The site on this DUF2946 family protein from Burkholderiales poses a mixed chemical problem: aromatic and aliphatic side chains from helices, strands and loops lie among polar amides and backbone groups. A binder has to cover the nonpolar surface while accommodating the hydrogen-bonding groups beside it.

Target: MDDIVKAAMAKWPKVPHCYAWLALDARGNWRMRDERAQALNLAGDTIRNPALQQFINRNYGVDDEGRWYFQNGPQKVYVDLEATPYISQLLPNQVWRLHTGEILDTLEKAHLLQDGSMTIQNGEQLAQVDDRDLVDVIALLRLNSDSIPDDQLWQIIETGHCDGALALQWHNNLIPVQLTTLARLMQENGFQSKPR

Starting design, an 81-residue minibinder: MDDDDDDDDSKSLKKKIKKYLEYVKEKAKDFPPEYREIILFVIELMAKAFEKYGEDDEELLEEFMEIVEFYLEKIEKLAEE

Folding the sequences together gives this model.
Amino acid sequence: MDDIVKAAMAKWPKVPHCYAWLALDARGNWRMRDERAQALNLAGDTIRNPALQQFINRNYGVDDEGRWYFQNGPQKVYVDLEATPYISQLLPNQVWRLHTGEILDTLEKAHLLQDGSMTIQNGEQLAQVDDRDLVDVIALLRLNSDSIPDDQLWQIIETGHCDGALALQWHNNLIPVQLTTLARLMQENGFQSKPR
Amino acid sequence: MDDDDDDDDSKSLKKKIKKYLEYVKEKAKDFPPEYREIILFVIELMAKAFEKYGEDDEELLEEFMEIVEFYLEKIEKLAEE
Repeated sequence: MDDIVKAAMAKWPKVPHCYAWLALDARGNWRMRDERAQALNLAGDTIRNPALQQFINRNYGVDDEGRWYFQNGPQKVYVDLEATPYISQLLPNQVWRLHTGEILDTLEKAHLLQDGSMTIQNGEQLAQVDDRDLVDVIALLRLNSDSIPDDQLWQIIETGHCDGALALQWHNNLIPVQLTTLARLMQENGFQSKPR
Repeated sequence: MDDDDDDDDSKSLKKKIKKYLEYVKEKAKDFPPEYREIILFVIELMAKAFEKYGEDDEELLEEFMEIVEFYLEKIEKLAEE
């Protein structure tokens, strides 16, 4: 969190918070949703300025009710989440980079959702995989340490059931993979998709 | 002897915020584009919340203006470098 932001928080502790104007999409883009976009439930405009993106990323947090926010000086700007609080790309050499620019050095687990999307997780850093990288990440899935035939993987996704140890091969590690839903992830991790 | 106009406080607060935002936008034109976008983004998000939840609360209006002046002062110093 930036020093100017910390100073403002200390000086003005009682400002009204902002809801519905800022969103994080499933590709890690920050979106500004004006009143028209909010009324029509549109995605909003992509924030394209790198300095502004980095400012938001450095001041991104969560409260004790699981509401994720950008700390705008003394004001919390609560974020509508299309997916999870973080979004991750898979870079060359199997490097996981969160939309905040952070690199994940450790993965505790991953998830395969019934829509075929995947998430990775280390502690509070629960990140849906950017759909543009999903094919490469799915290729790292293993069943009982072996590769998975495409038709068997399709059956696992379609049925939500797997007889065996589903895992993600990441470097020299096999990371456990759970079959789940976004709703269950929200409940288990205590985050809200649409703070109000 | 002074005449005091008694505006509707709700409309007066929104009117004061709007007038103040126009002042800030004009002052921000002198800043480097990167900082101008940040300050305008910051101020817009604050103004929307103050307009919605800051009804008739002159103390909240004063806080809004103080916060904005704080950011303007910091950005103005950076722009001189």

All structures here, and every gain, loss or lack of change in binding, are estimated by computation rather than measured.

The binder uses its second and third helices. On helix 2, F41 sits among target M32, I47, L52, I56 and F70, while L45 lies against target W21, M32, F70 and V77. On helix 3, binder E63, E66, I67 and F70 gather around target W12. Mutations always refer to the binder, and each design is built on the running best, initially this starting design.

E44D+L45K+L60F is predicted to bind more weakly. K45 keeps the backbone hydrogen bond to target Q75 and reaches target C18, but gives up leucine's contacts with target F70 and V77. Neither D44 nor F60 touches the target consistently. A charge on a nonpolar patch is a plausible cost, though the mutations are not separated.

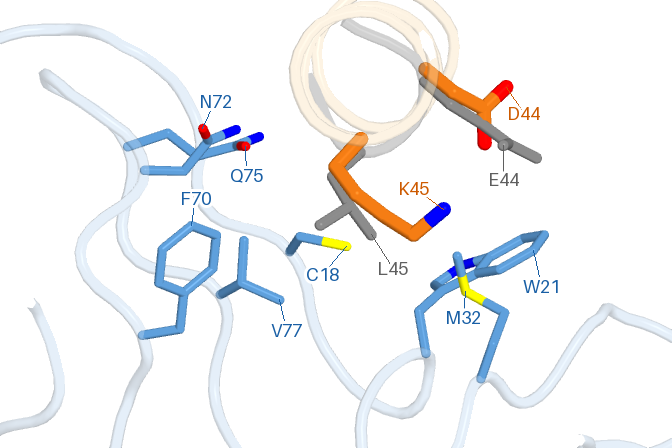
L45K and E44D, with old side chains in gray, new ones in orange and target residues, including W21, M32, F70 and V77, in blue. These views use one predicted model apiece and draw its polar contacts as dashes; the discussion ignores those that don't recur across predictions.

F50V+E63D+F70Y is predicted to bind more tightly. Y70 stays against target I4 and W12, loses target A8 and adds a hydrogen bond to the I4 backbone, presumably through its new hydroxyl. The shorter D63 still meets target W12. V50 withdraws from target V15 and P16, while binder L60 comes into contact with that proline. The credit cannot be divided here, and all three mutations pass into the new running best.

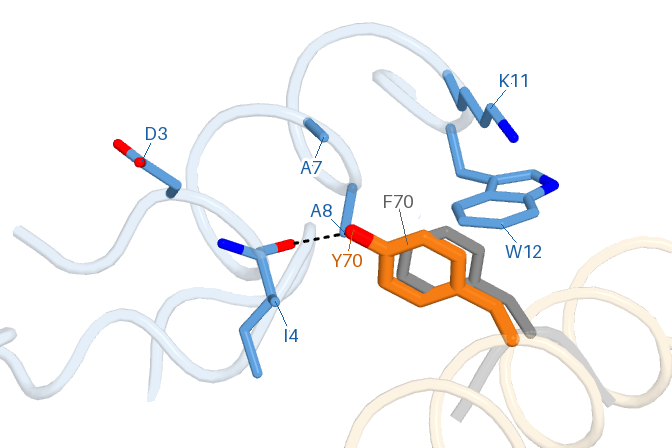
F70Y beside target I4, A7, A8 and W12.

With Y53I+D63E+Y70F, predicted affinity is much lower. Returning to phenylalanine restores contact with target A8 but removes the hydrogen bond to target I4. I53 touches target P16 as tyrosine did, and E63 remains on target W12. The missing bond may contribute, as may either of the other changes.

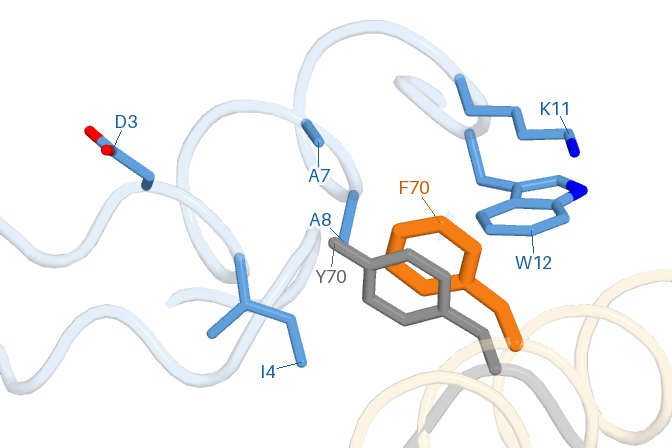
Y70F with target I4, A8 and W12.

E37R is disfavored by the calculation. Glutamate at this helix 2 position hydrogen-bonds to target N49, whereas arginine only rests against it. The mutation also reverses the charge and lengthens the side chain, so the lost bond need not be the cause.

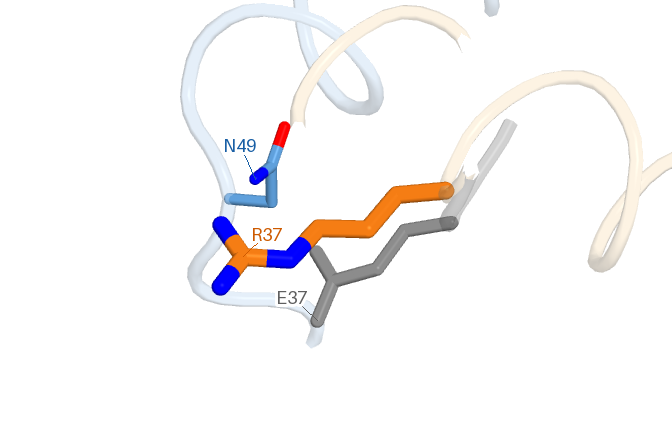
E37R next to target N49.

D63E alone is predicted to bind more weakly. Both acids lie against target W12, and the contacts offer no explanation. Since the charge is unchanged, the shorter aspartate may simply fit better beside the indole ring. The running best keeps D63.

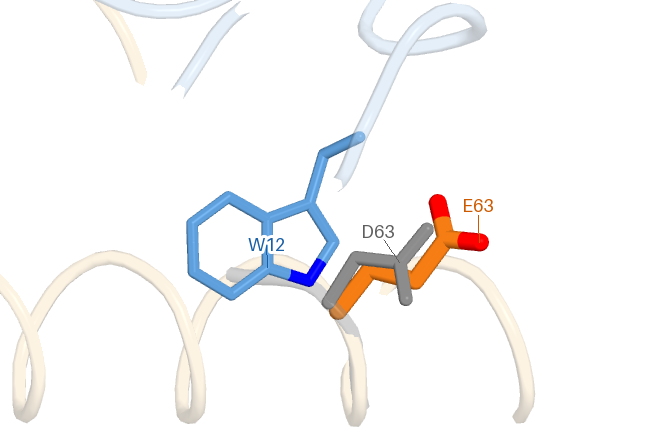
D63E beside target W12.

For D63Y, predicted affinity is much lower. Tyrosine also meets target W12, and elsewhere binder L45 regains contact with target F70, so no lost contact accounts for the drop. An aromatic ring might seem a natural partner for tryptophan, but this result and the glutamate together suggest a preference for a short side chain.

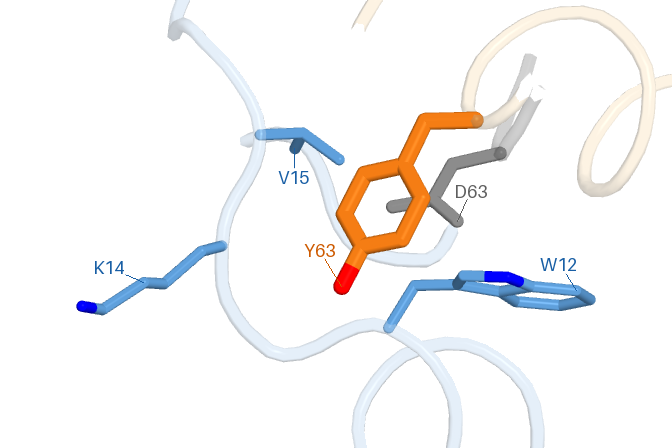
D63Y with target W12, K14 and V15.

L45S is predicted to bind more weakly. Serine hydrogen-bonds to target W21 and keeps the backbone bond to target Q75, but leucine's packing against target W21, M32 and V77 disappears. The new polar interaction apparently does not repay the loss of nonpolar coverage.

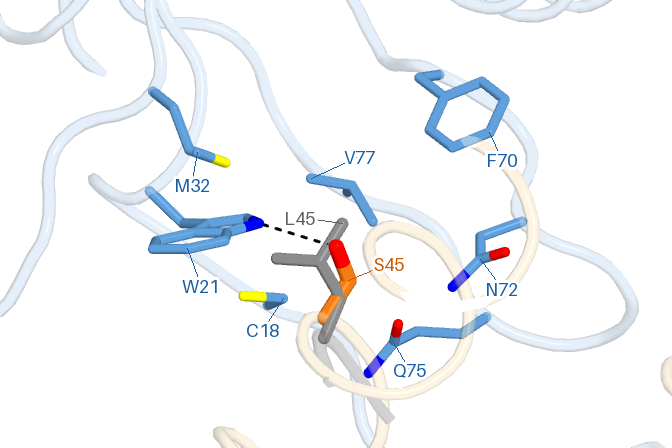
L45S among target W21, M32, Q75 and V77.

The calculation disfavors Y70W. Tryptophan touches target A8 as well as I4 and W12, but lacks tyrosine's hydrogen bond to the I4 backbone. Phenylalanine lacks it too, which suggests that a well-placed hydroxyl is worth more here than extra ring surface.

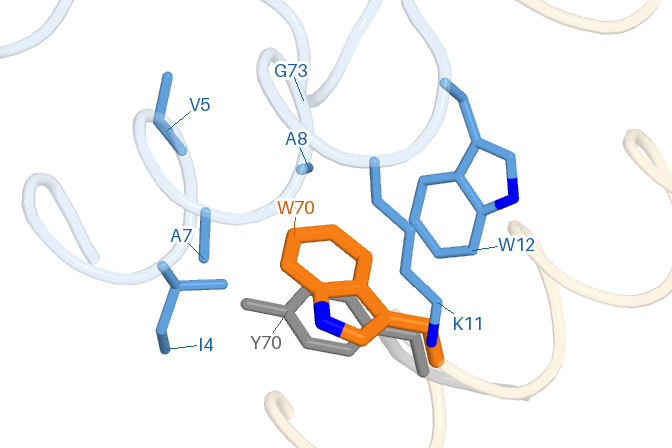
Y70W near target I4, A8, W12 and G73.

E66T is predicted to bind much more weakly. Threonine still touches target W12 but no longer hydrogen-bonds to it, and a new contact between binder V50 and target P16 does not compensate. Threonine is probably too short to reach the indole NH, and its branching next to the backbone may also suit helix 3 poorly.

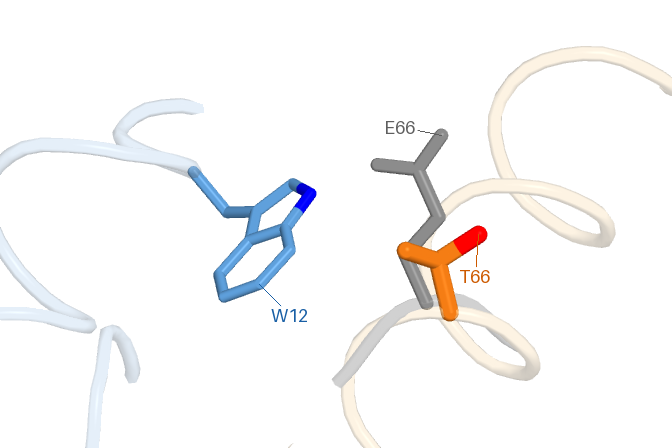
E66T next to target W12.

E37M leaves predicted affinity about the same, and the running best keeps E37. Like arginine, methionine rests on target N49 without a hydrogen bond. That bond therefore looks dispensable, and the penalty for arginine more likely comes from its charge or shape.

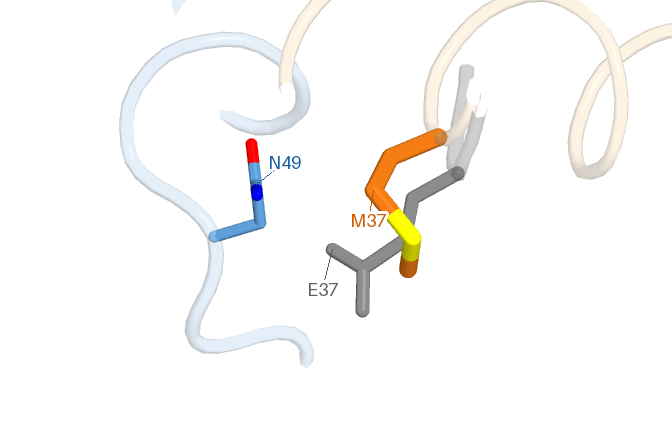
E37M beside target N49.

M46H+A49V+E66L makes little difference to predicted affinity and is not carried forward. H46 trades methionine's packing on target N72 for a hydrogen bond to its backbone, and V49 reaches target C18 in addition to P16. L66 touches target W12 without glutamate's hydrogen bond, while binder E51 comes near the like-charged target E35. Gains and losses may cancel, or leucine may replace glutamate better than threonine does, being more comfortable in a helix.

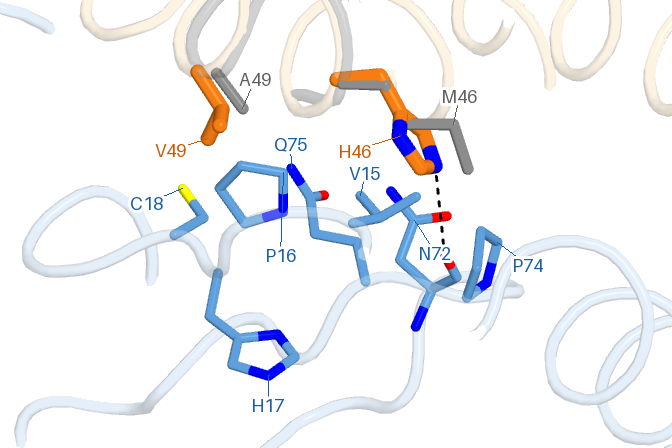
M46H and A49V with target P16, C18, N72, P74 and Q75.

F41Y+V42N+I67E is strongly disfavored by the calculation. Y41 keeps target M32, I47 and L52 but loses target I56 and F70. N42 holds the backbone bond to target N72 and picks up target F70. E67 puts a carboxylate where isoleucine met target W12 and P74, and neighboring binder E66 loses its hold on that tryptophan altogether. Each mutation adds polarity at a nonpolar position, a likely problem, although none can be blamed individually.

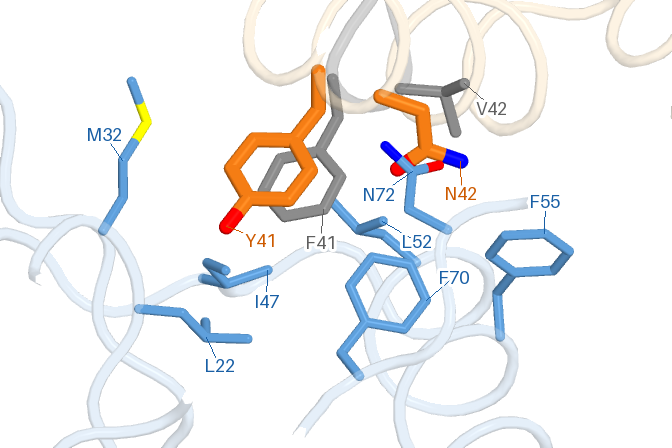
F41Y and V42N among target M32, I47, L52, F70 and N72.

Predicted affinity is much lower with E37M+F41Q+M46Q. Of the hydrophobic cluster that surrounded F41, glutamine retains only target L52. Q46 hydrogen-bonds to the backbone of target N72 and stays on Q75 but leaves P74, and M37 again lacks the bond to target N49. Because E37M is neutral alone, suspicion falls on the glutamines. The loss of the ring's packing is the most plausible cause, though it is not isolated.

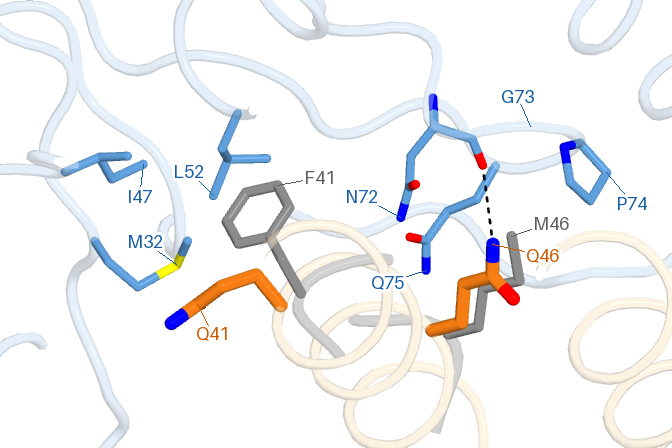
F41Q and M46Q with target M32, I47, L52, N72 and Q75.

M46L is predicted to bind more tightly and joins the running best. Leucine keeps contact with target Q75 while giving up methionine's contacts with target N72 and P74. On helix 3, binder Y71 stops packing against target G73 and forms a hydrogen bond to N72. Since leucine itself touches less of the target, the benefit may be indirect, with a shorter, less flexible side chain letting Y71 settle against the asparagine.

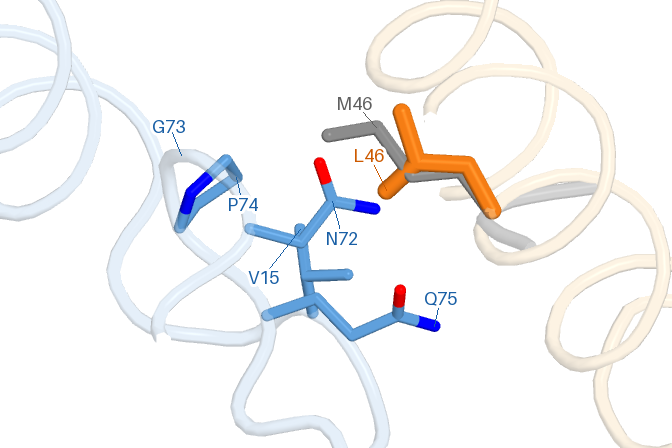
M46L near target N72, G73, P74 and Q75.

L45N+L46Y+L60M is predicted to bind much more weakly. Like serine, N45 hydrogen-bonds to target W21 at the expense of packing on W21 and M32, although it keeps target V77. Y46 spreads over target V15, N72, P74 and Q75 and bonds to the N72 backbone, while binder Y71 loses its own bond to that residue. M60 stays on target P16. Polarity at position 45 and bulk at position 46 could both contribute.

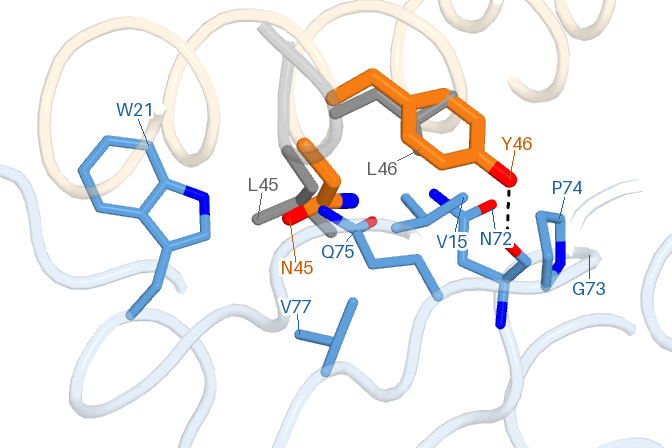
L45N and L46Y among target V15, W21, N72, Q75 and V77.

With L60F, predicted affinity is lower. On helix 3, phenylalanine keeps leucine's contact with target P16 and adds target V15, so the contacts do not explain the decline. The rigid ring may fit less easily against this loop, and the running best keeps L60.

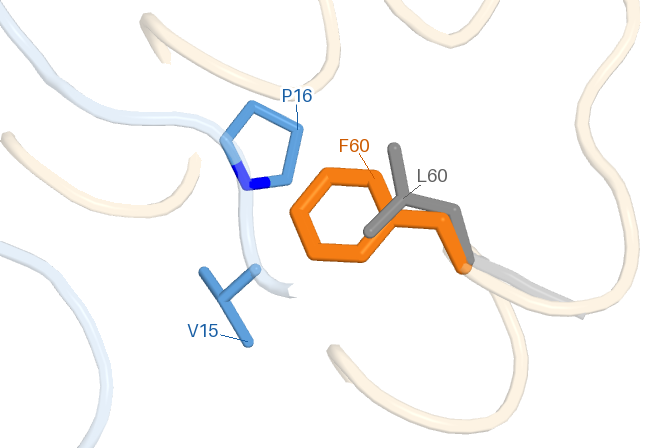
L60F beside target V15 and P16.

The best design overall carries M46L+F50V+E63D+F70Y. It is predicted to bind much more tightly than the starting design, and its interface is modelled with confidence.

Final design: MDDDDDDDDSKSLKKKIKKYLEYVKEKAKDFPPEYREIILFVIELLAKAVEKYGEDDEELLEDFMEIVEYYLEKIEKLAEE

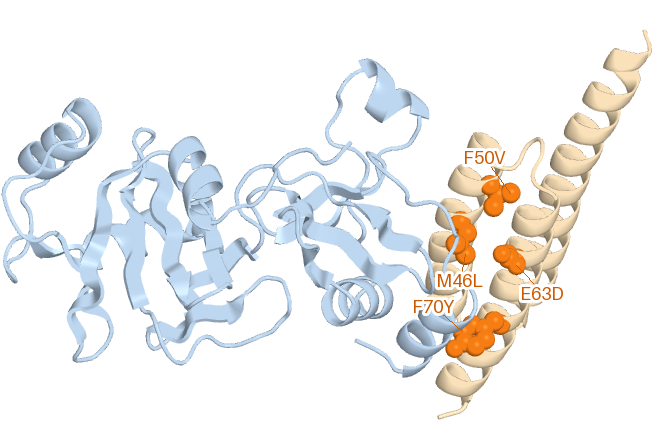
The whole final complex, with the target in pale blue, the binder in pale orange and the side chains that differ from the start as orange spheres.

On helix 2, the predictions favor a hydrophobic face: I38 against target A51, L52 and F55, a phenylalanine at 41 among target M32, I47, L52, I56 and F70, and a leucine at 45 over target W21, M32 and V77. Backbone hydrogen bonds join binder V42 to target N72 and binder L45 to target Q75. Leucine is preferred to methionine at 46, possibly because it helps binder Y71 bond to target N72.

On helix 3, they favor surrounding target W12 with a short aspartate at 63, a hydrogen-bonding glutamate at 66 and a nonpolar isoleucine at 67, together with a tyrosine at 70 that also bonds to the backbone of target I4. The evidence for binder positions 41, 42 and 67 comes only from combined mutations and is less certain.

The calculations argue against polar replacements on the hydrophobic face, arginine at 37, threonine at 66 and bulkier side chains at 60, 63 and 70. At this site, an added contact or hydrogen bond does not reliably raise predicted affinity, especially when it comes at the cost of existing nonpolar packing.